Side-chain swaps in a minibinder against ribonuclease H

The binder covers an exposed β-strand edge and the neighboring strand and helix surfaces of ribonuclease H from Hyphomicrobiales. Nothing described here has been made or tried in a laboratory, so all structures and effects on binding are predictions.

The target sequence is: MTDAPAIYEAWSDGSCLGNPGPGGFAAVVLHPDTRADIAVVVGGEPRTTNQRMEMTAAARAIAATPPGARIVVHTDSKYVVDGMTKWTRGWARSGWKKQDGAPVANLDLWQELVSVCSGRFVSWIHVRGHVGIDLNERVDRLANTEARRMEATSVAASSKPGAAKLATPVRAARRWINTKP

The starting binder, 64 residues long, is: MRRFEEISDEALEKHGLPAEAIPVNPESKFISFDDDKLTEEEKLKATKILFNLIEEYLKEKAKQ

Structure prediction before any mutation:
Amino acid sequence: MTDAPAIYEAWSDGSCLGNPGPGGFAAVVLHPDTRADIAVVVGGEPRTTNQRMEMTAAARAIAATPPGARIVVHTDSKYVVDGMTKWTRGWARSGWKKQDGAPVANLDLWQELVSVCSGRFVSWIHVRGHVGIDLNERVDRLANTEARRMEATSVAASSKPGAAKLATPVRAARRWINTKP
Amino acid sequence: MRRFEEISDEALEKHGLPAEAIPVNPESKFISFDDDKLTEEEKLKATKILFNLIEEYLKEKAKQ
Repeated sequence: MTDAPAIYEAWSDGSCLGNPGPGGFAAVVLHPDTRADIAVVVGGEPRTTNQRMEMTAAARAIAATPPGARIVVHTDSKYVVDGMTKWTRGWARSGWKKQDGAPVANLDLWQELVSVCSGRFVSWIHVRGHVGIDLNERVDRLANTEARRMEATSVAASSKPGAAKLATPVRAARRWINTKP
Repeated sequence: MRRFEEISDEALEKHGLPAEAIPVNPESKFISFDDDKLTEEEKLKATKILFNLIEEYLKEKAKQ
């Protein structure tokens, strides 16, 4: 079978209960041929914003693919899509400063996103938050679950320093099926 | 000279993607879709074509 290089499908979403407030992120990466989950990445922060969780979700989706991968990232965050496709190129050339000299918002995550995209081919598909897009609804539910977990952990952590997050990225036993040379 | 740039511009226009809105550089290789008229399947097919065109373009520029 002669194949073009495989294209990974990624779906990402962020959630935040308050802005700022407890937040969660989720990403699902699908095998290009079988569409089986290659990775399900979840996590959260006790005090964050929706924009930051959306950016984190996208970065973790991309990072879960092999170096050099070709990736389609689906997100309902126009902020992430516009940033990655329109703004970061100019910001990198200007030292990550706005016209008034102030640092761009979320600079740390923009730099992370640029870093994980480096060496990869990344396509961005902006999806509208619609009923009936199953994978977008799936990552939305996963991200919201993580945000609620962060909310509950914040209440519980008042007496237990270093309480572990039990949300675990599902990366174990991943195998790239139909890997092409 | 290769026709990569001409073909790439045609492919972008065919799918409603203005060339100025898609930053093409060797380190980022970004593509985006803002056309609600395309189905998900059509967007994925266009992505495959565009990645191939971008990769060929970058290989040719690296030889120069």

At the outset, the binder's second strand lies alongside the target's edge strand, with binder K29, I31 and F33 making backbone hydrogen bonds to target V122 and W124. The binder's second helix covers target I7, R70, V72, H74, F121, S123 and I125. Each mutant is built on the best design so far and compared with it, and swap positions always refer to the binder.

1. Swapping L to A at position 44 is predicted to impair binding. L44, on the second helix, rests against target V72. The mutant cannot be placed reliably on the target, so its contacts are unknown, but alanine is probably too short to cover that valine. The starting design stays.

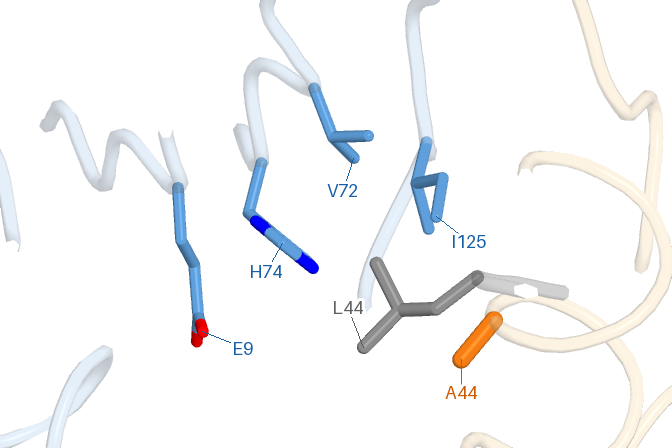
L to A at position 44, with the old side chain in gray, the new one in orange, and target E9, V72, H74 and I125 in blue. The close-ups each come from a single predicted structure, whose polar contacts are dashed; a bond that most other predictions lack is treated as absent in the text.

2. This mutant combines E to K at position 27, S to V at 28, D to I at 36 and L to P at 44, and is computed to be unfavorable. Beforehand, binder E27 and S28 have no lasting contacts, D36 forms a salt bridge with target R128, and L44 meets target V72. No dependable pose emerges afterward. Proline tends to break helices, which makes it a suspect, though its effect is not isolated.

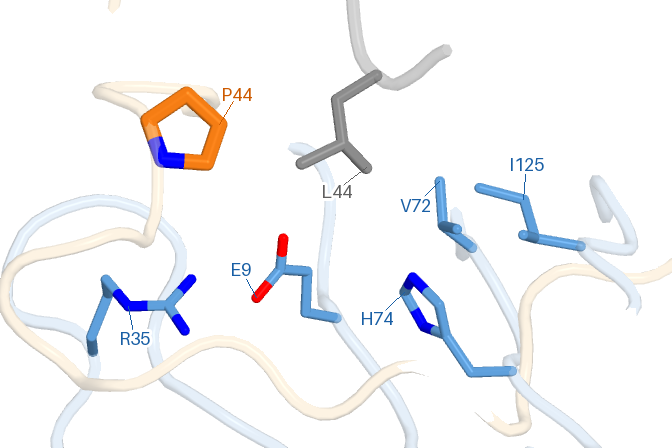
L to P at position 44, overlaid on the earlier pose near target V72, H74 and I125.

3. Together, K to V at position 29, F to D at 33, D to Q at 36 and K to F at 48 are predicted to impair binding. The original residues help pair the strands and touch target F121, I125, R128 and I7, respectively. The mutant's placement is uncertain, but aspartate is a poor strand former and may be a bad replacement for a ring lying against isoleucine.

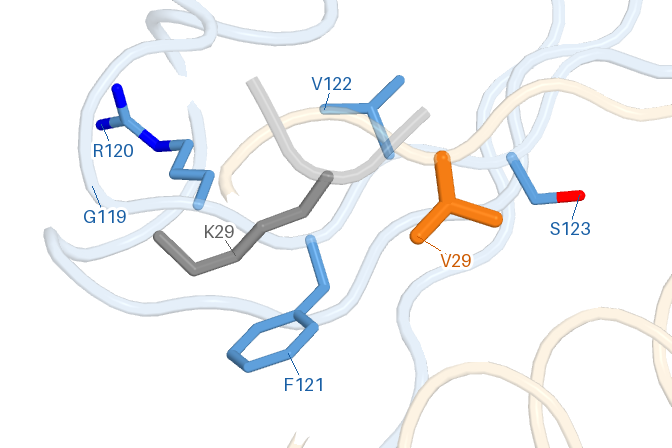
K to V at position 29, overlaid on the earlier pose near target R120, F121 and V122.

4. Pairing F to Y at position 30 with L to A at 44 is computed to be unfavorable. Binder F30 sits among nonpolar target residues M84, C117 and V122, and the mutant again has no trustworthy pose. Since the alanine swap is unfavorable alone, this says little about tyrosine.

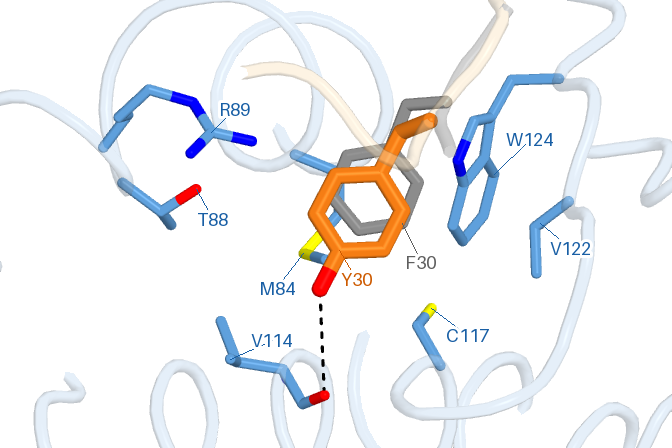
F to Y at position 30, beside target M84, C117, V122 and W124.

5. Changing E to Y at position 40 is predicted to improve binding. Like the glutamate, the tyrosine on this helix leans on target H74 and hydrogen-bonds to it, but it also reaches target I125, which binder F33 stops touching. The ring plausibly adds nonpolar coverage while keeping a polar partner for the histidine. This becomes the best design so far.

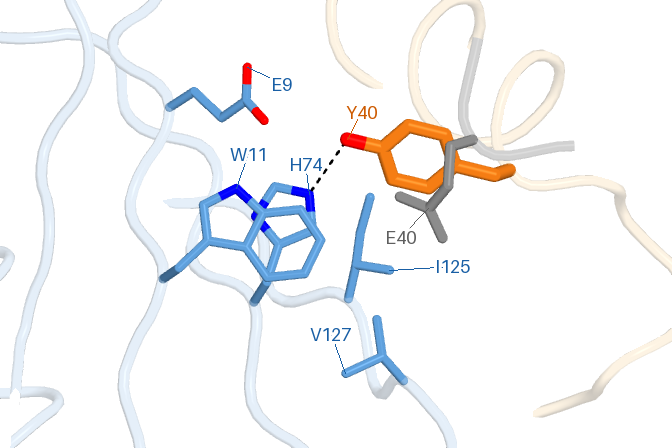
E to Y at position 40, with target W11, H74 and I125.

6. With N to D at position 25 and K to M at 29, binding is predicted to improve greatly. On the first strand, N25 only grazes target R89, whereas D25 lies against it and forms a salt bridge. M29 keeps the lysine's contacts with target R120, F121 and V122, and binder F33 regains target I125. The new charge pair is an appealing explanation, but the swaps are not separated here. Both are carried forward.

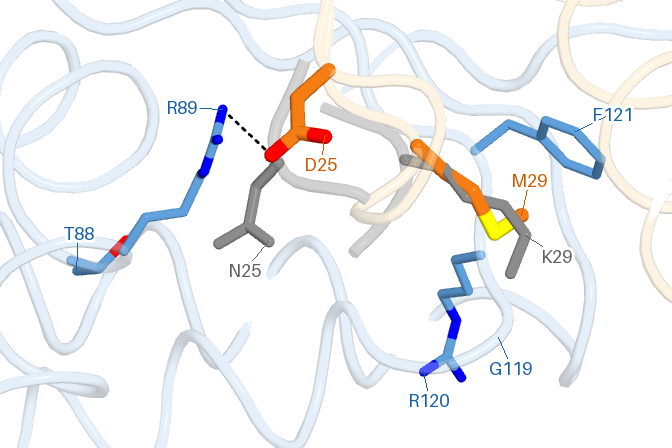
K to M at position 29 and N to D at 25, with target R89, R120 and F121.

7. The swap of K to A at position 48 is computed to be about neutral. Either residue merely brushes target I7, which suggests that this helix position contributes little. The best design so far keeps K48.

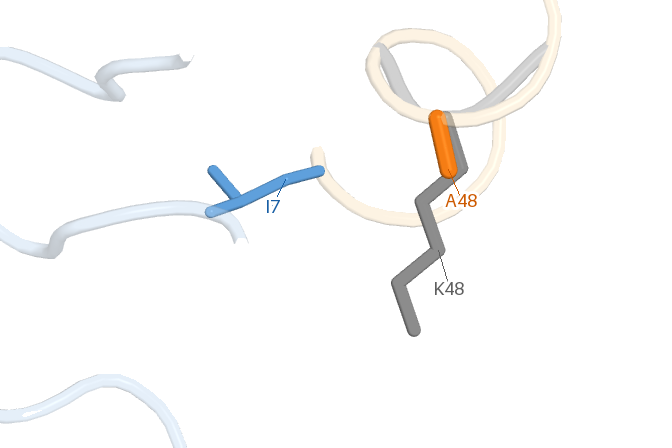
K to A at position 48, next to target I7.

8. The combination of P to F at position 23, M to K at 29, D to E at 35 and K to M at 43 is computed to be strongly favorable. Position 23 still has no lasting contact, 29 keeps its partners, 35 still touches and hydrogen-bonds to target H126, and 43 still rests on target I125. Methionine may suit that nonpolar neighbor better than lysine, but the unchanged contacts do not explain the gain. All four swaps enter the best design so far.

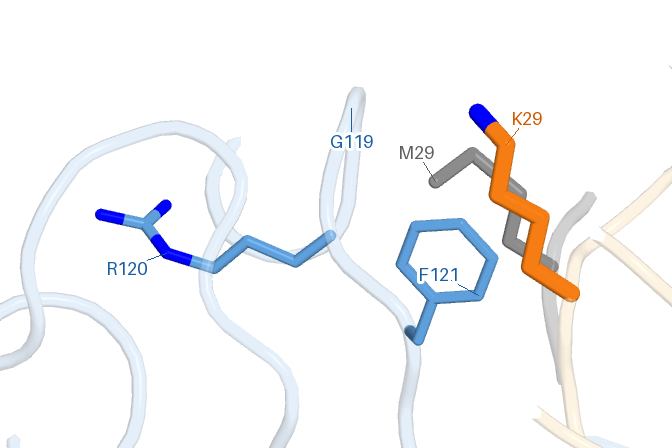
M to K at position 29, with target G119, R120 and F121.

9. Making R to K at position 2, D to N at 25, F to Q at 30 and E to A at 60 leaves predicted binding essentially unchanged. Positions 2 and 60 do not steadily touch the target. N25 loses the salt bridge to target R89, and Q30 trades broad nonpolar packing for a hydrogen bond to target W124. Either the effects offset each other, or the bridge and ring matter less than they appear to. The mutant is not kept.

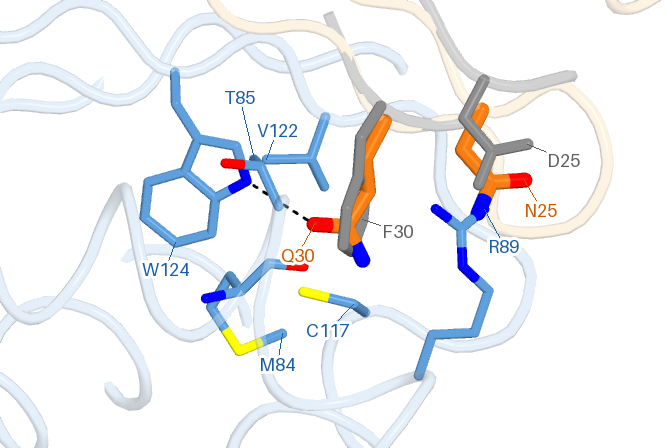
F to Q at position 30 and D to N at 25, with target M84, R89, V122 and W124.

10. A mutant with I to M at position 31, S to T at 32, L to Q at 44 and F to L at 51 is predicted to impair binding severely. The binder slips along the edge strand, so that the backbone at position 31 bonds to target W124 and H126 instead of V122 and W124. Q44 leaves target V72, L51 retains only target I7, and the salt bridge to target R89 disappears. Weaker nonpolar anchoring by the helix may permit the slip, though the strand swaps could also contribute.

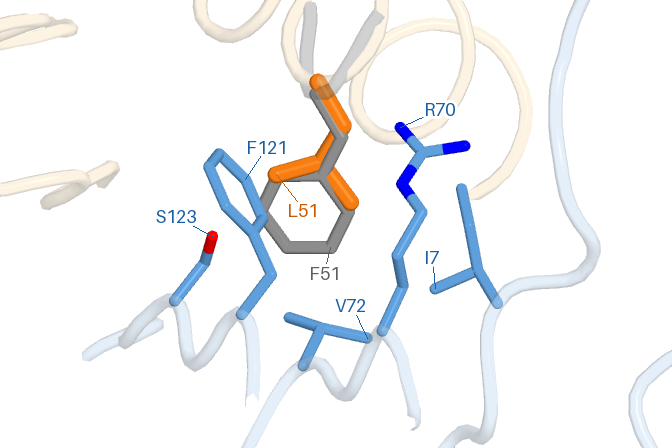
F to L at position 51, with the old binder overlaid on the new pose near target I7, R70 and F121.

11. On its own, L to M at position 44 is computed to be unfavorable. Both side chains touch target V72, so the contacts give no clear reason. Branched leucine may simply fit better than the more flexible methionine, and it stays.

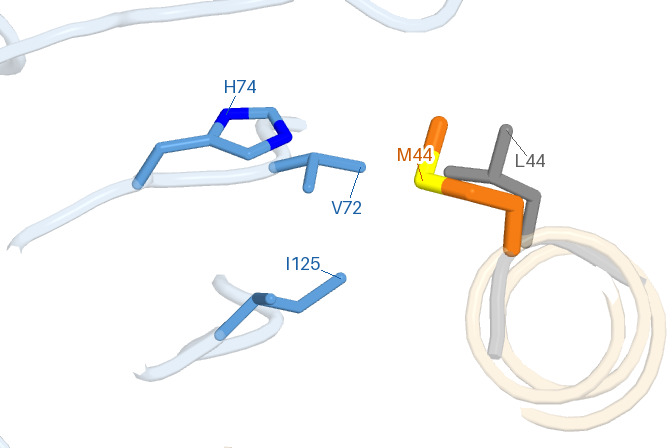
L to M at position 44, with target V72, H74 and I125.

12. Taken alone, F to L at position 51 is predicted to impair binding greatly. The binder's ring nestles among target I7, R70, I71, F121, V122 and S123, and leucine loses I71, V122 and S123. Being nonpolar is evidently not enough here, and the site seems to need the reach and flat shape of phenylalanine.

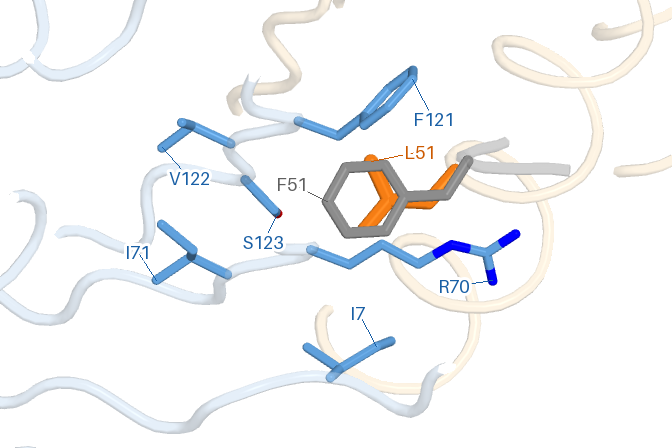
F to L at position 51, among target I7, R70, I71, F121, V122 and S123.

13. Swapping E to Q at position 27 and T to Q at 47 is computed to be unfavorable. Q27 gains a hydrogen bond to target R89, while Q47 keeps the threonine's bond to target S123 and extends to I7 and V72. Other contacts form too, but binder S32, L44 and F51 lose target T85, V72 and I71, respectively. The longer side chain at 47 may crowd its helix neighbors, a reminder that added contacts need not mean a better fit.

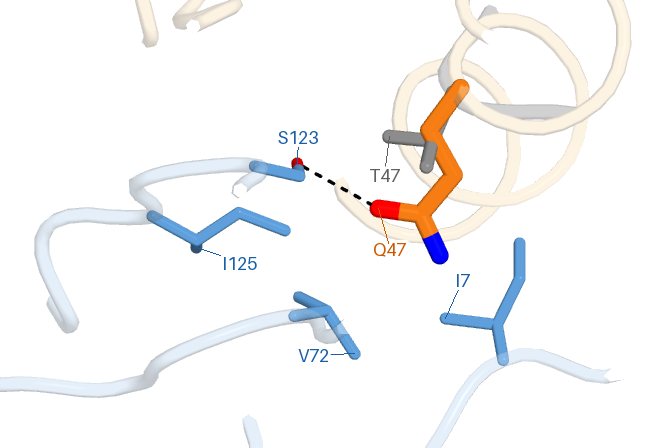
T to Q at position 47, with target I7, V72, S123 and I125.

14. The set of K to R at position 29, F to N at 33, E to R at 35 and E to K at 55 is computed to be highly unfavorable. R29 keeps its partners and adds target G119, while N33 gives up the packing against target I125. R35 loses the hydrogen bond to target H126 and approaches target R128, and K55 puts a positive charge where a salt bridge to target R70 used to be. Repulsion from both arginines and lost packing probably share the blame.

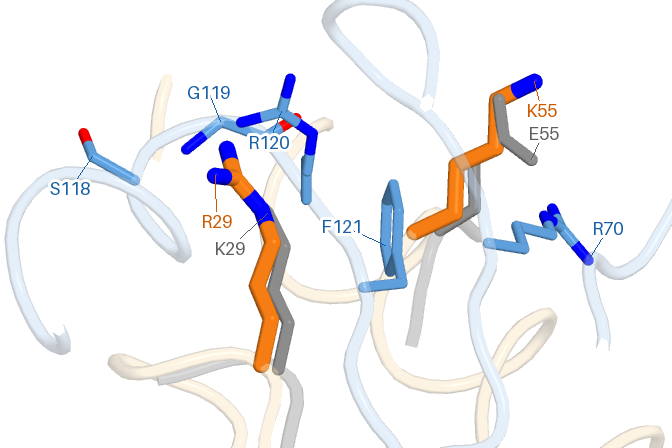
K to R at position 29 and E to K at 55, with target R70, G119, R120 and F121.

15. Combining K to M at position 29 with F to W at 51 is predicted to impair binding. Both keep their old contacts, with M29 adding target G119 and W51 adding target V72, so lost packing is not the explanation. Tryptophan may be too bulky, but the methionine also undoes a swap from mutant 8, and either could be responsible.

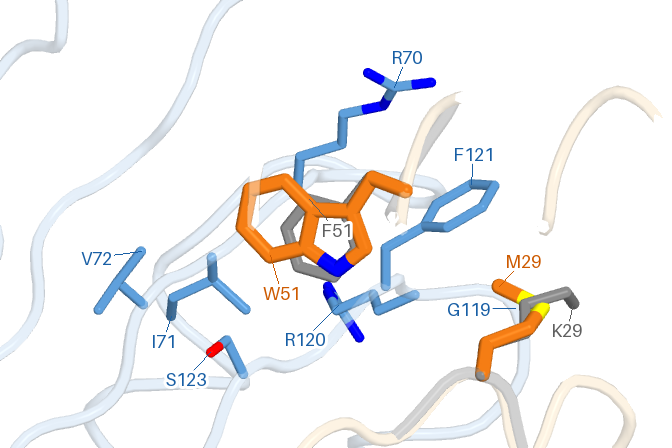
F to W at position 51 and K to M at 29, with target R70, V72, G119 and F121.

16. When F to Y at position 30 joins E to Q at 35, Y to F at 40 and L to V at 44, the result is computed to be strongly unfavorable. Y30 keeps target M84 and C117 but loses T85, V122 and W124. Q35 and F40 lose their hydrogen bonds to target H126 and H74, although they gain packing on target R128 and W11. V44 no longer reaches target V72. Each swap looks conservative, yet the losses may add up.

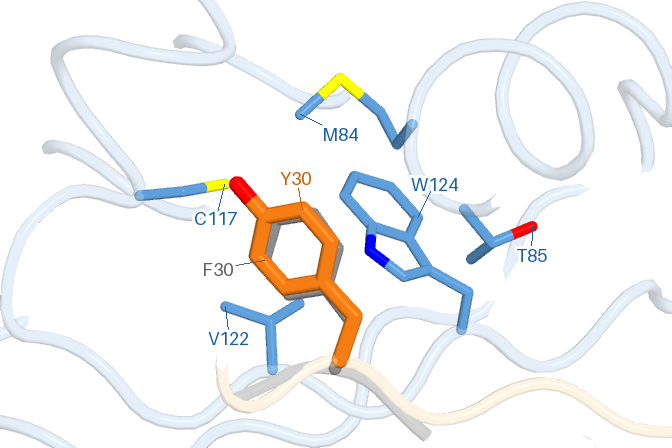
F to Y at position 30, with target M84, T85, C117, V122 and W124.

17. The single swap of Y to N at position 40 is predicted to impair binding sharply. Asparagine loses both the hydrogen bond and the packing at target H74 and only skims I125 and H126, while binder F30 loses target W124. Glutamate and tyrosine both reach the histidine, so asparagine is probably too short.

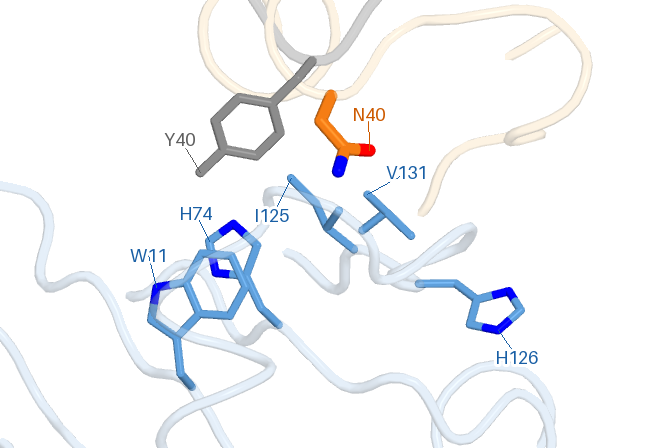
Y to N at position 40, with target H74, I125 and H126.

The best design overall is mutant 8, with the sequence: MRRFEEISDEALEKHGLPAEAIFVDPESKFISFDEDKLTYEEMLKATKILFNLIEEYLKEKAKQ

It differs from the start by P to F at position 23, N to D at 25, D to E at 35, E to Y at 40 and K to M at 43, with position 29 back at lysine. Its interface is modelled with confidence, and its predicted binding is far better than that of the starting design.

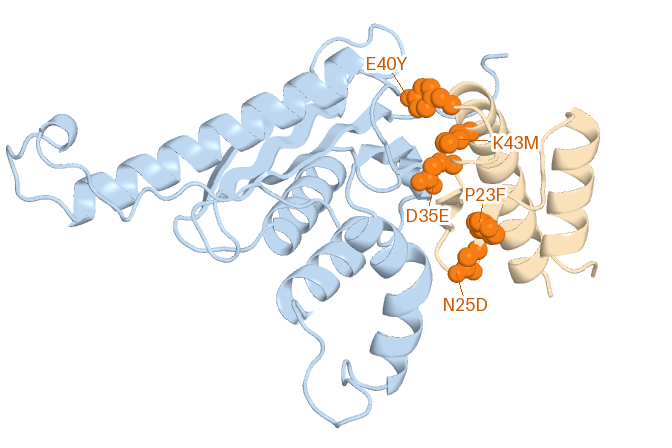
The whole final complex, with the target in pale blue, the binder in pale orange, and side chains that differ from the start as orange spheres.

Against this target, the predictions favor a strand that pairs with the backbone of target V122 and W124 through binder positions 29 and 31, backed by a closely fitted helix. Single swaps give the clearest evidence on that helix. They favor phenylalanine at 51 in the site around target R70 and F121, leucine at 44 against target V72, and tyrosine at 40, which hydrogen-bonds to target H74 while covering I125.

Evidence from combined swaps is less certain. It favors nonpolar residues at binder positions 33 and 43 over target I125, a compact threonine at 47 beside target S123, and acidic residues at 25, 35 and 55 facing target R89, H126 and R70. Binder F30 packs broadly, although it and D25 can be replaced together, alongside two other swaps, at little predicted cost. The predictions argue against shrinking the side chains at 40, 44 or 51, and more tentatively against extra bulk at 47 or 51 and positive charges near target R70 and R128.